# Mutating a nanobody against the KH-like domain of Der

The target is the KH-like domain of the GTPase Der from *Levilactobacillus brevis*.

Target sequence: KRVQSATLNDVVMDAIALNPTPSDNGKRLRVYYATQVAIAPPTFVVFVNDPKMMHFSYERFLENQIREHFDFEGTPIHLIERARK

Starting nanobody, numbered sequentially along the chain: EVQLVESGGGVVQPGRSLRLSCAASGFTLSNYKIHWVRQAPGKGLEWIGNIKPDGSTRYNPSLKSLVTISRDDSTNTLYLQMNSLRAEDTAIYYCARIDYDYETGDVTVYWGKGTLVTVSS

The two are predicted to dock like this:
């Protein structure tokens, strides 16, 4: 199933507002937007300033938010981080 | 100065309804996405939902049937209607304006001071 991009971004942005992204050496992971790029399995790209700053625990948090809000329970989903050009 | 002030909290019996208010000053509510968030004693923040400038709303799936967010633009006031209250709804309830800068990725949150709701027999 494919989710609406506006709704996906609402979910992701609200999640990071209430559970701040990781920071390292005075630099904070910035999330700019997200989009769905595949449906089988559901795959989402999150555009960020530095993909290497996405810790596995925070990535899992975002996956769980997407899974819960869009009802993907029991479904493996993929989250990919890409730098914004 | 951006300010948000919640009111309407108190002690309420299980099964009852309660409406909370959030009075905004220093900005026009209808120009911003505004959120309701709660924090139960000893717990982290739980997002309840929001209302967007166009009036559309989004809710936490676990709370969707129990809550309604509305806005009165003439009084610059946001409301949270809560129905069928349970003991687990005991929390401090906050309204929040969350500004997201898509160019920089910066997030700024303007919190109210909170209003306590205690659901107890």
């Amino acid at each position: 199933k494919r989710v609406q991009s506006a709704t996906l971004n609402d979910v992701v942005m609200d999640a990071i507002a209430l559970n701040p992204t990781p920071s390292d050496n005075g630099k904070r992971l910035r999330v700019y937007y997200a989009t769905q790029v595949a449906i089988a399995p559901p795959t989402f790209v999150v555009f960020v300033n530095d993909p290497k700053m996405m810790h596995f625990s925070y990535e899992r948090f975002l996956e769980n938010q997407i899974r819960e809000h869009f009802d993907f329970e029991g479904t493996p989903i993929h989250l990919i981080e890409r730098a914004r050009k | 100065e951006v300010q948000l002030v919640e009111s309407g909290g108190g002690v309420v019996q299980p099964g009852r309804s309660l409406r909370l208010s959030c009075a905004a000053s220093g900005f026009t509510l209808s120009n911003y996405k505004i959120h309701w968030v709660r924090q139960a004693p000893g717990k982290g923040l739980e997002w309840i939902g929001n209302i967007k400038p166009d009036g559309s709303t989004r809710y936490n799936p676990s709370l969707k049937s129990l809550v309604t967010i509305s806005r009165d633009d003439s009084t610059n006031t946001l409301y949270l209607q809560m129905n069928s209250l349970r003991a687990e709804d005991t929390a401090i309830y906050y309204c929040a304006r969350i500004d997201y800068d898509y160019e920089t990725g910066d997030v700024t949150v303007y919190w109210g001071k909170g209003t306590l709701v205690t659901v107890s027999s």

All structures and binding effects here are computed predictions, not measurements.

## K52→N

Checked computationally, K52→N looks like a wash. The binder's K52, in CDR2, forms a salt bridge with target D10, whereas the shorter, neutral asparagine makes no lasting contact. Elsewhere, binder Y100 and Y102 gain packing against target Y32 and Y33, respectively. The salt bridge may be dispensable, or the new packing may offset its loss. The starting design is kept.

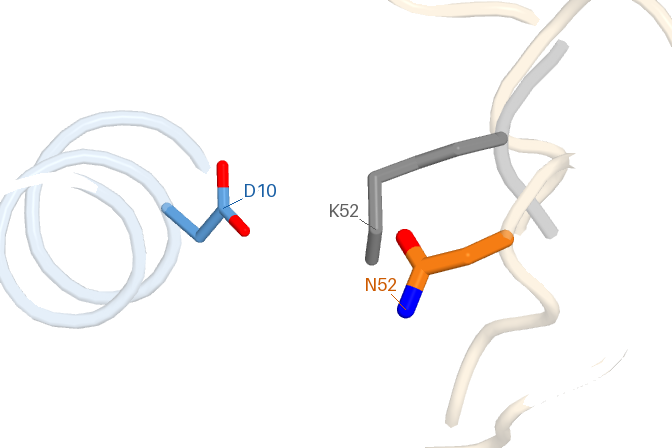
K52→N beside target D10, with the old side chain in gray, the new one in orange and target residues in blue. In every panel, a dashed line is a polar contact in that particular model; the text goes by what most predictions agree on, which may be fewer bonds.

## H35→Y/R58→K

The predicted binding outlook for H35→Y/R58→K is negative. Binder H35, in CDR1, only grazes target D14. Binder R58, in CDR2, does much more: it forms salt bridges with target D10 and D14, hydrogen bonds to the D10 backbone and packs against D10 and V11.

The variant cannot be placed reliably on the target, so its contacts are unknown. Lysine keeps the charge but lacks arginine's broad hydrogen-bonding group, and tyrosine adds bulk; either could be responsible. The pair is discarded.

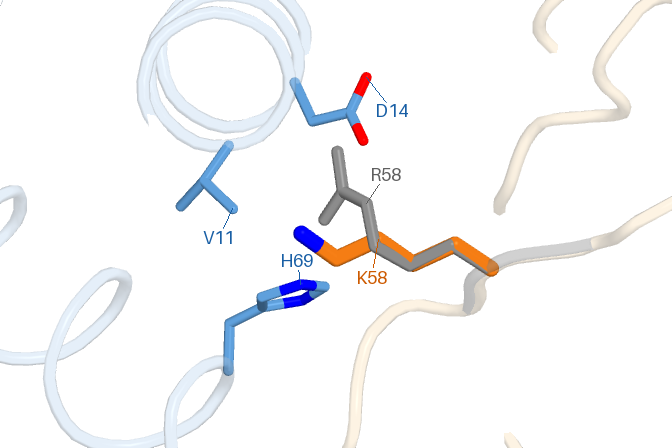
R58→K with target V11, D14 and H69, the old binder superimposed on the new pose.

## N50→L/R58→Y

Following N50→L/R58→Y, the modeled complex shows impaired binding. The binder's N50, in CDR2, hydrogen bonds to target D14, which a leucine side chain cannot do. Tyrosine likewise cannot replace the salt bridges of binder R58. Again no trustworthy pose emerges, but the acidic side of the target helix plausibly suffers from losing two polar partners. The starting design remains the best so far.

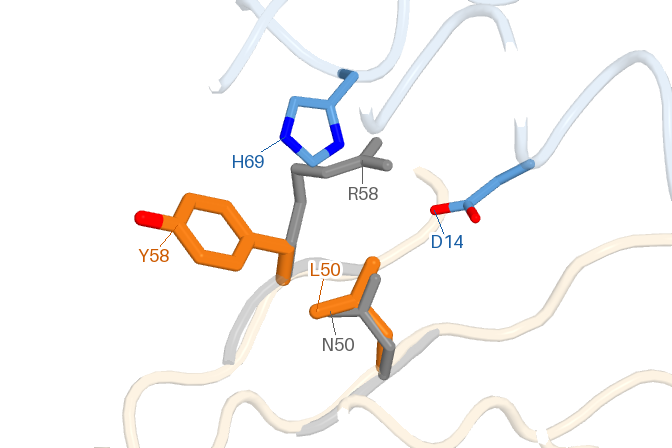
N50→L/R58→Y with target D14 and H69, the old binder superimposed on the new pose.

## I34→M/V109→I

The predicted affinity of the I34→M/V109→I variant is far higher than that of the best design so far. Binder position 34, in CDR1, has no persistent target contact as either residue. In CDR3, V109 has none either, while the larger isoleucine just brushes target A17 and L18.

Such light contact does not explain so large a gain. Methionine might alter the nanobody's internal packing, but this variant cannot separate the two mutations. Both are carried forward.

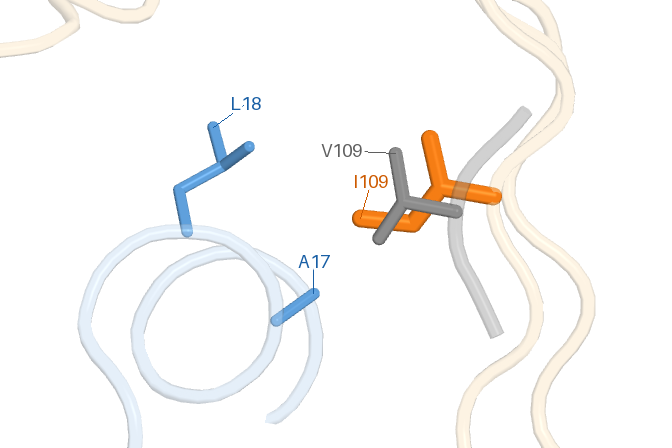
V109→I beside target A17 and L18.

## Y100→H/V107→I

Modeling Y100→H/V107→I suggests better binding to the target. Both positions lie in CDR3. Binder Y100 packs against target M13 and hydrogen bonds to the backbone of target V31; histidine keeps both interactions and also rests against target Y32. Binder V107 touches target A17, and isoleucine, one carbon larger, reaches target I16 as well.

Elsewhere, binder K52 gains packing against target D10, while binder Y102 loses its contact with target M13. A closer fit to this largely nonpolar surface may explain the gain, though neither mutation can take the credit from this comparison alone. Both join the best design so far.

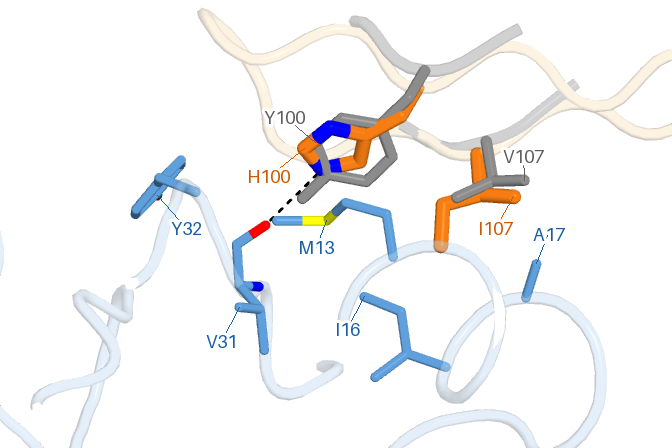
Y100→H/V107→I among target M13, I16, A17, V31 and Y32.

## I109→V

On the computed evidence, I109→V makes little difference to binding. In the best design so far, binder I109 packs against target A17, which valine scarcely reaches. Other packing shifts in both directions: binder R58 and Y102 pick up target H69 and M13, while binder K52 and P61 stop packing against target D10 and E68.

The extra carbon thus seems unnecessary in this setting. That hints at a role for M34 in the earlier gain, but CDR3 has since changed, so the inference is uncertain. I109 stays.

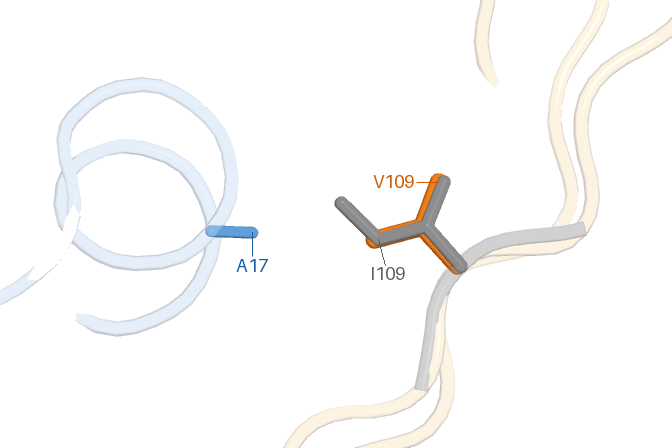
I109→V beside target A17.

## E103→W

Tested in silico, E103→W appears to leave binding about where it is. Binder residue 103, in CDR3, hydrogen bonds to target R84 through its backbone, and the bond survives the swap. The large indole finds no target contact of its own, while binder R58 replaces binder W47 in packing against target H69. A contact made by the main chain probably explains the tolerance for such different side chains. E103 is retained.

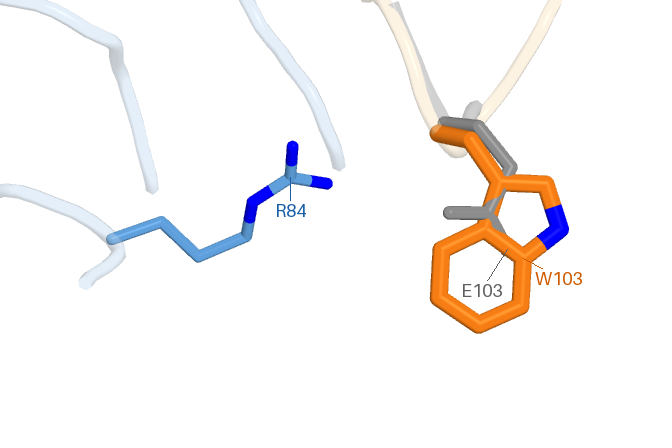
E103→W beside target R84.

## H100→Y

For H100→Y, the computed outlook for binding is unfavorable. The restored tyrosine still packs against target M13 and Y32 and bonds to the V31 backbone, and it even adds a hydrogen bond to the Y32 backbone. Binder Y102 regains target M13, while binder K52 loses its packing against target D10.

The contacts do not readily explain the decline, although the smaller ring may fit with less strain. Because binder I107 is unchanged, this variant does isolate a predicted advantage for histidine, and H100 is kept.

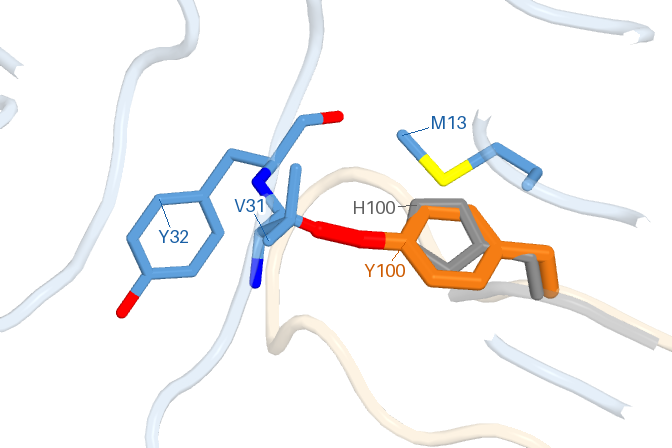
H100→Y with target M13, V31 and Y32.

## Y102→L/T104→W

After Y102→L/T104→W, the complex shows weaker predicted binding. These CDR3 residues both use their backbones, binder 102 to hydrogen bond with target R84 and binder 104 with target R30. Both bonds persist, and the only contact lost is the packing of binder K52 against target D10.

The cause is therefore unclear, though the new side chains may change the loop's preferred shape. A backbone contact evidently does not guarantee that a side chain is free to vary. Neither mutation is adopted.

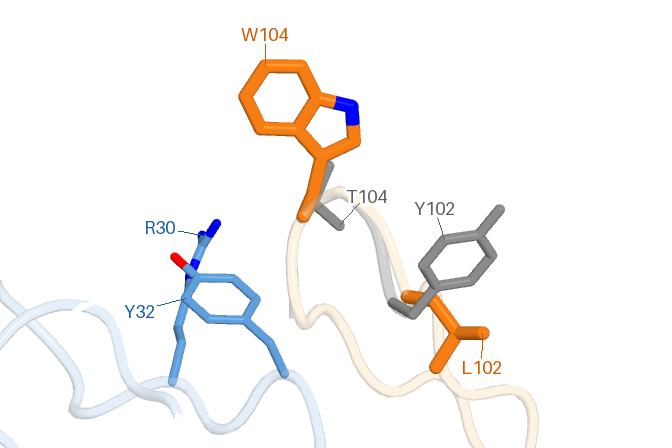
Y102→L/T104→W near target R30 and Y32.

## K52→H

Compared with the best design so far, the K52→H variant seems to have slightly higher predicted affinity. The binder's lysine packs against target D10 and forms a salt bridge with it. Histidine preserves the packing and substitutes a hydrogen bond for the salt bridge.

Together with the neutral result for asparagine, this suggests that position 52 does not need a positive charge. A compact polar ring may suit the aspartate a little better than a flexible chain does. H52 is carried forward.

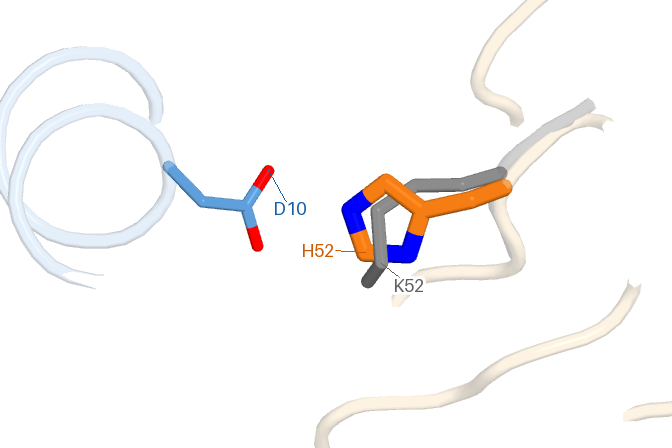
K52→H beside target D10.

## R58→Q

Evaluating R58→Q points to far poorer predicted binding. At this stage binder R58 forms salt bridges with target D10 and D14, packs against D10 and V11, and hydrogen bonds to the D10 backbone and to target H69. Glutamine, shorter and uncharged, only skims target T7 and D10.

The disruption spreads through CDR2. Binder N50 loses its hydrogen bonds to both aspartates and binder H52 loses its packing against D10, although binder H35 gains packing against D14. Arginine appears both to complement the acidic patch and to hold its neighbors in position. R58 stays.

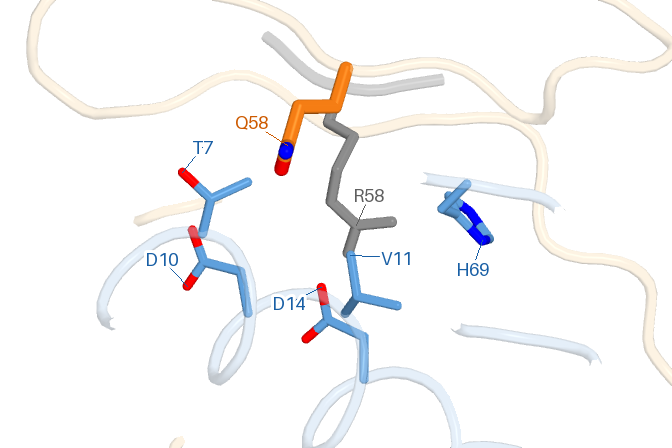
R58→Q with target T7, D10, V11, D14 and H69.

## N50→H/I98→F

Judging from the model, N50→H/I98→F is a loss for binding. Binder N50 hydrogen bonds to target D10 and D14, whereas histidine bonds only to D14 and packs against D10. In CDR3, binder I98 contacts target A17, and phenylalanine spreads across target D14, A17 and L18.

Meanwhile, binder H52 and R58 both lose packing against target D10, and R58 loses its bond to that residue's backbone. One or both larger side chains may gain contact at the cost of displacing the CDR2 network. The pair is rejected.

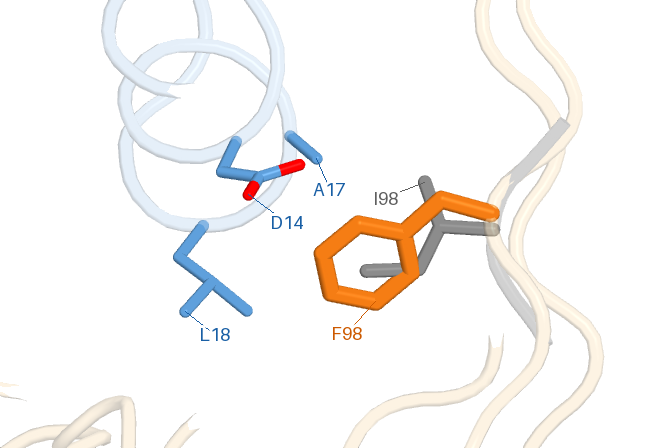
I98→F against target D14, A17 and L18.

## H100→Y/I107→V

Examined computationally, H100→Y/I107→V looks like a downgrade. The binder's tyrosine keeps target M13 and the V31 backbone bond but no longer packs against target Y32. Valine keeps target A17 but falls short of I16, and the binder's framework residue V37 loses target L18.

Thinner coverage of the nonpolar surface is a plausible cause, and the result agrees with the earlier gain from the opposite pair of mutations. H100 and I107 remain.

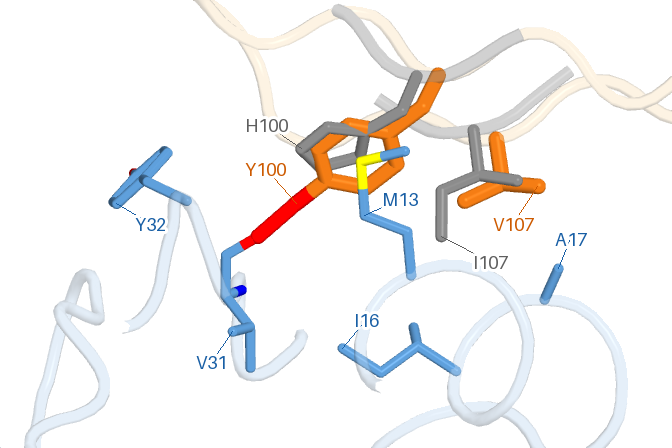
H100→Y/I107→V among target M13, I16, A17, V31 and Y32.

## R58→L/H100→Y

The expected effect of R58→L/H100→Y on binding is strongly negative. Leucine at binder position 58 merely rests against target H69, giving up all of arginine's contacts with target D10, V11 and D14. Binder Y100 retains histidine's contacts and adds a bond to the backbone of target Y32. As with glutamine at 58, binder H35 gains packing against target D14 and binder H52 loses it against target D10.

H100→Y and the removal of R58 are each unfavorable in single variants, so both may contribute, though the size of the drop resembles that of R58→Q. Neither mutation is kept.

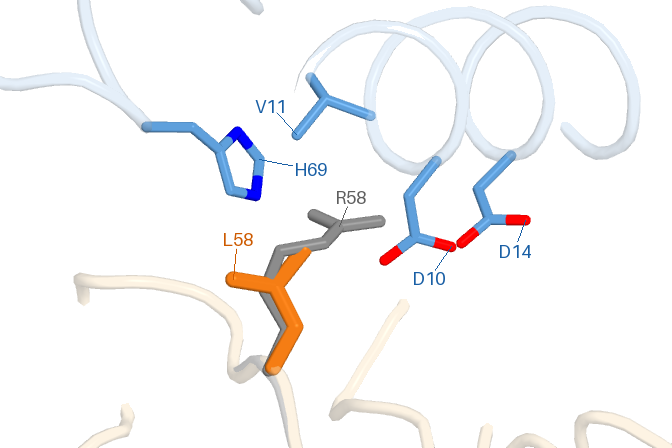
R58→L with target D10, V11, D14 and H69.

## The resulting design

The best design overall carries I34→M/K52→H/Y100→H/V107→I/V109→I. It is predicted to bind far better than the starting nanobody, and its interface is modeled with confidence.

Final sequence: EVQLVESGGGVVQPGRSLRLSCAASGFTLSNYKMHWVRQAPGKGLEWIGNIHPDGSTRYNPSLKSLVTISRDDSTNTLYLQMNSLRAEDTAIYYCARIDHDYETGDITIYWGKGTLVTVSS

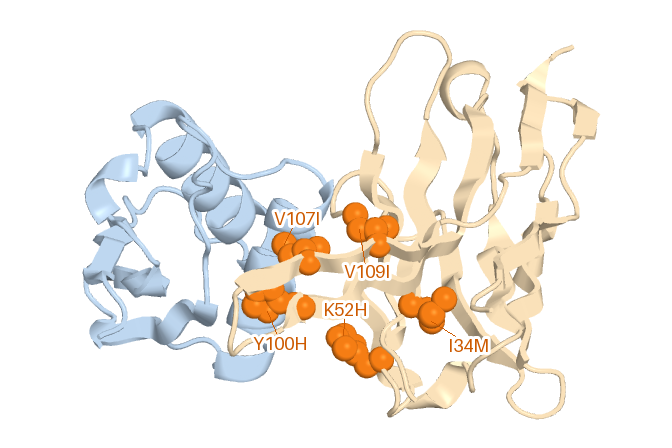
The whole final complex, with the target in pale blue, the binder in pale orange and the side chains that differ from the start as orange spheres.

## What this target wants from a binder

The predictions favor a polar network around target D10 and D14. Binder R58 is its center, supported by salt bridges from K33 and hydrogen bonds from N50. Binder position 52 can do without a charge, and histidine is slightly preferred there.

Next to this patch, the favored design covers target I16, A17 and L18 with hydrophobic side chains: the binder's I98, I107 and I109 in CDR3, and V37, W47 and W111 in the framework. Valine serves about equally well at 109. At binder position 100, histidine is preferred to tyrosine against target M13, V31 and Y32. Binder M34 is worth retaining as part of the pair behind the largest predicted gain, although its role is unresolved.

Binder residues 102 to 104 hold target R84 and R30 through backbone hydrogen bonds, and binder D106 adds a salt bridge to R30. Position 103 tolerates tryptophan, but Y102→L/T104→W is disfavored.

Above all, the predictions argue against replacing R58. They also disfavor enlarging binder positions 50 and 98 together, which adds packing but disturbs the network around target D10.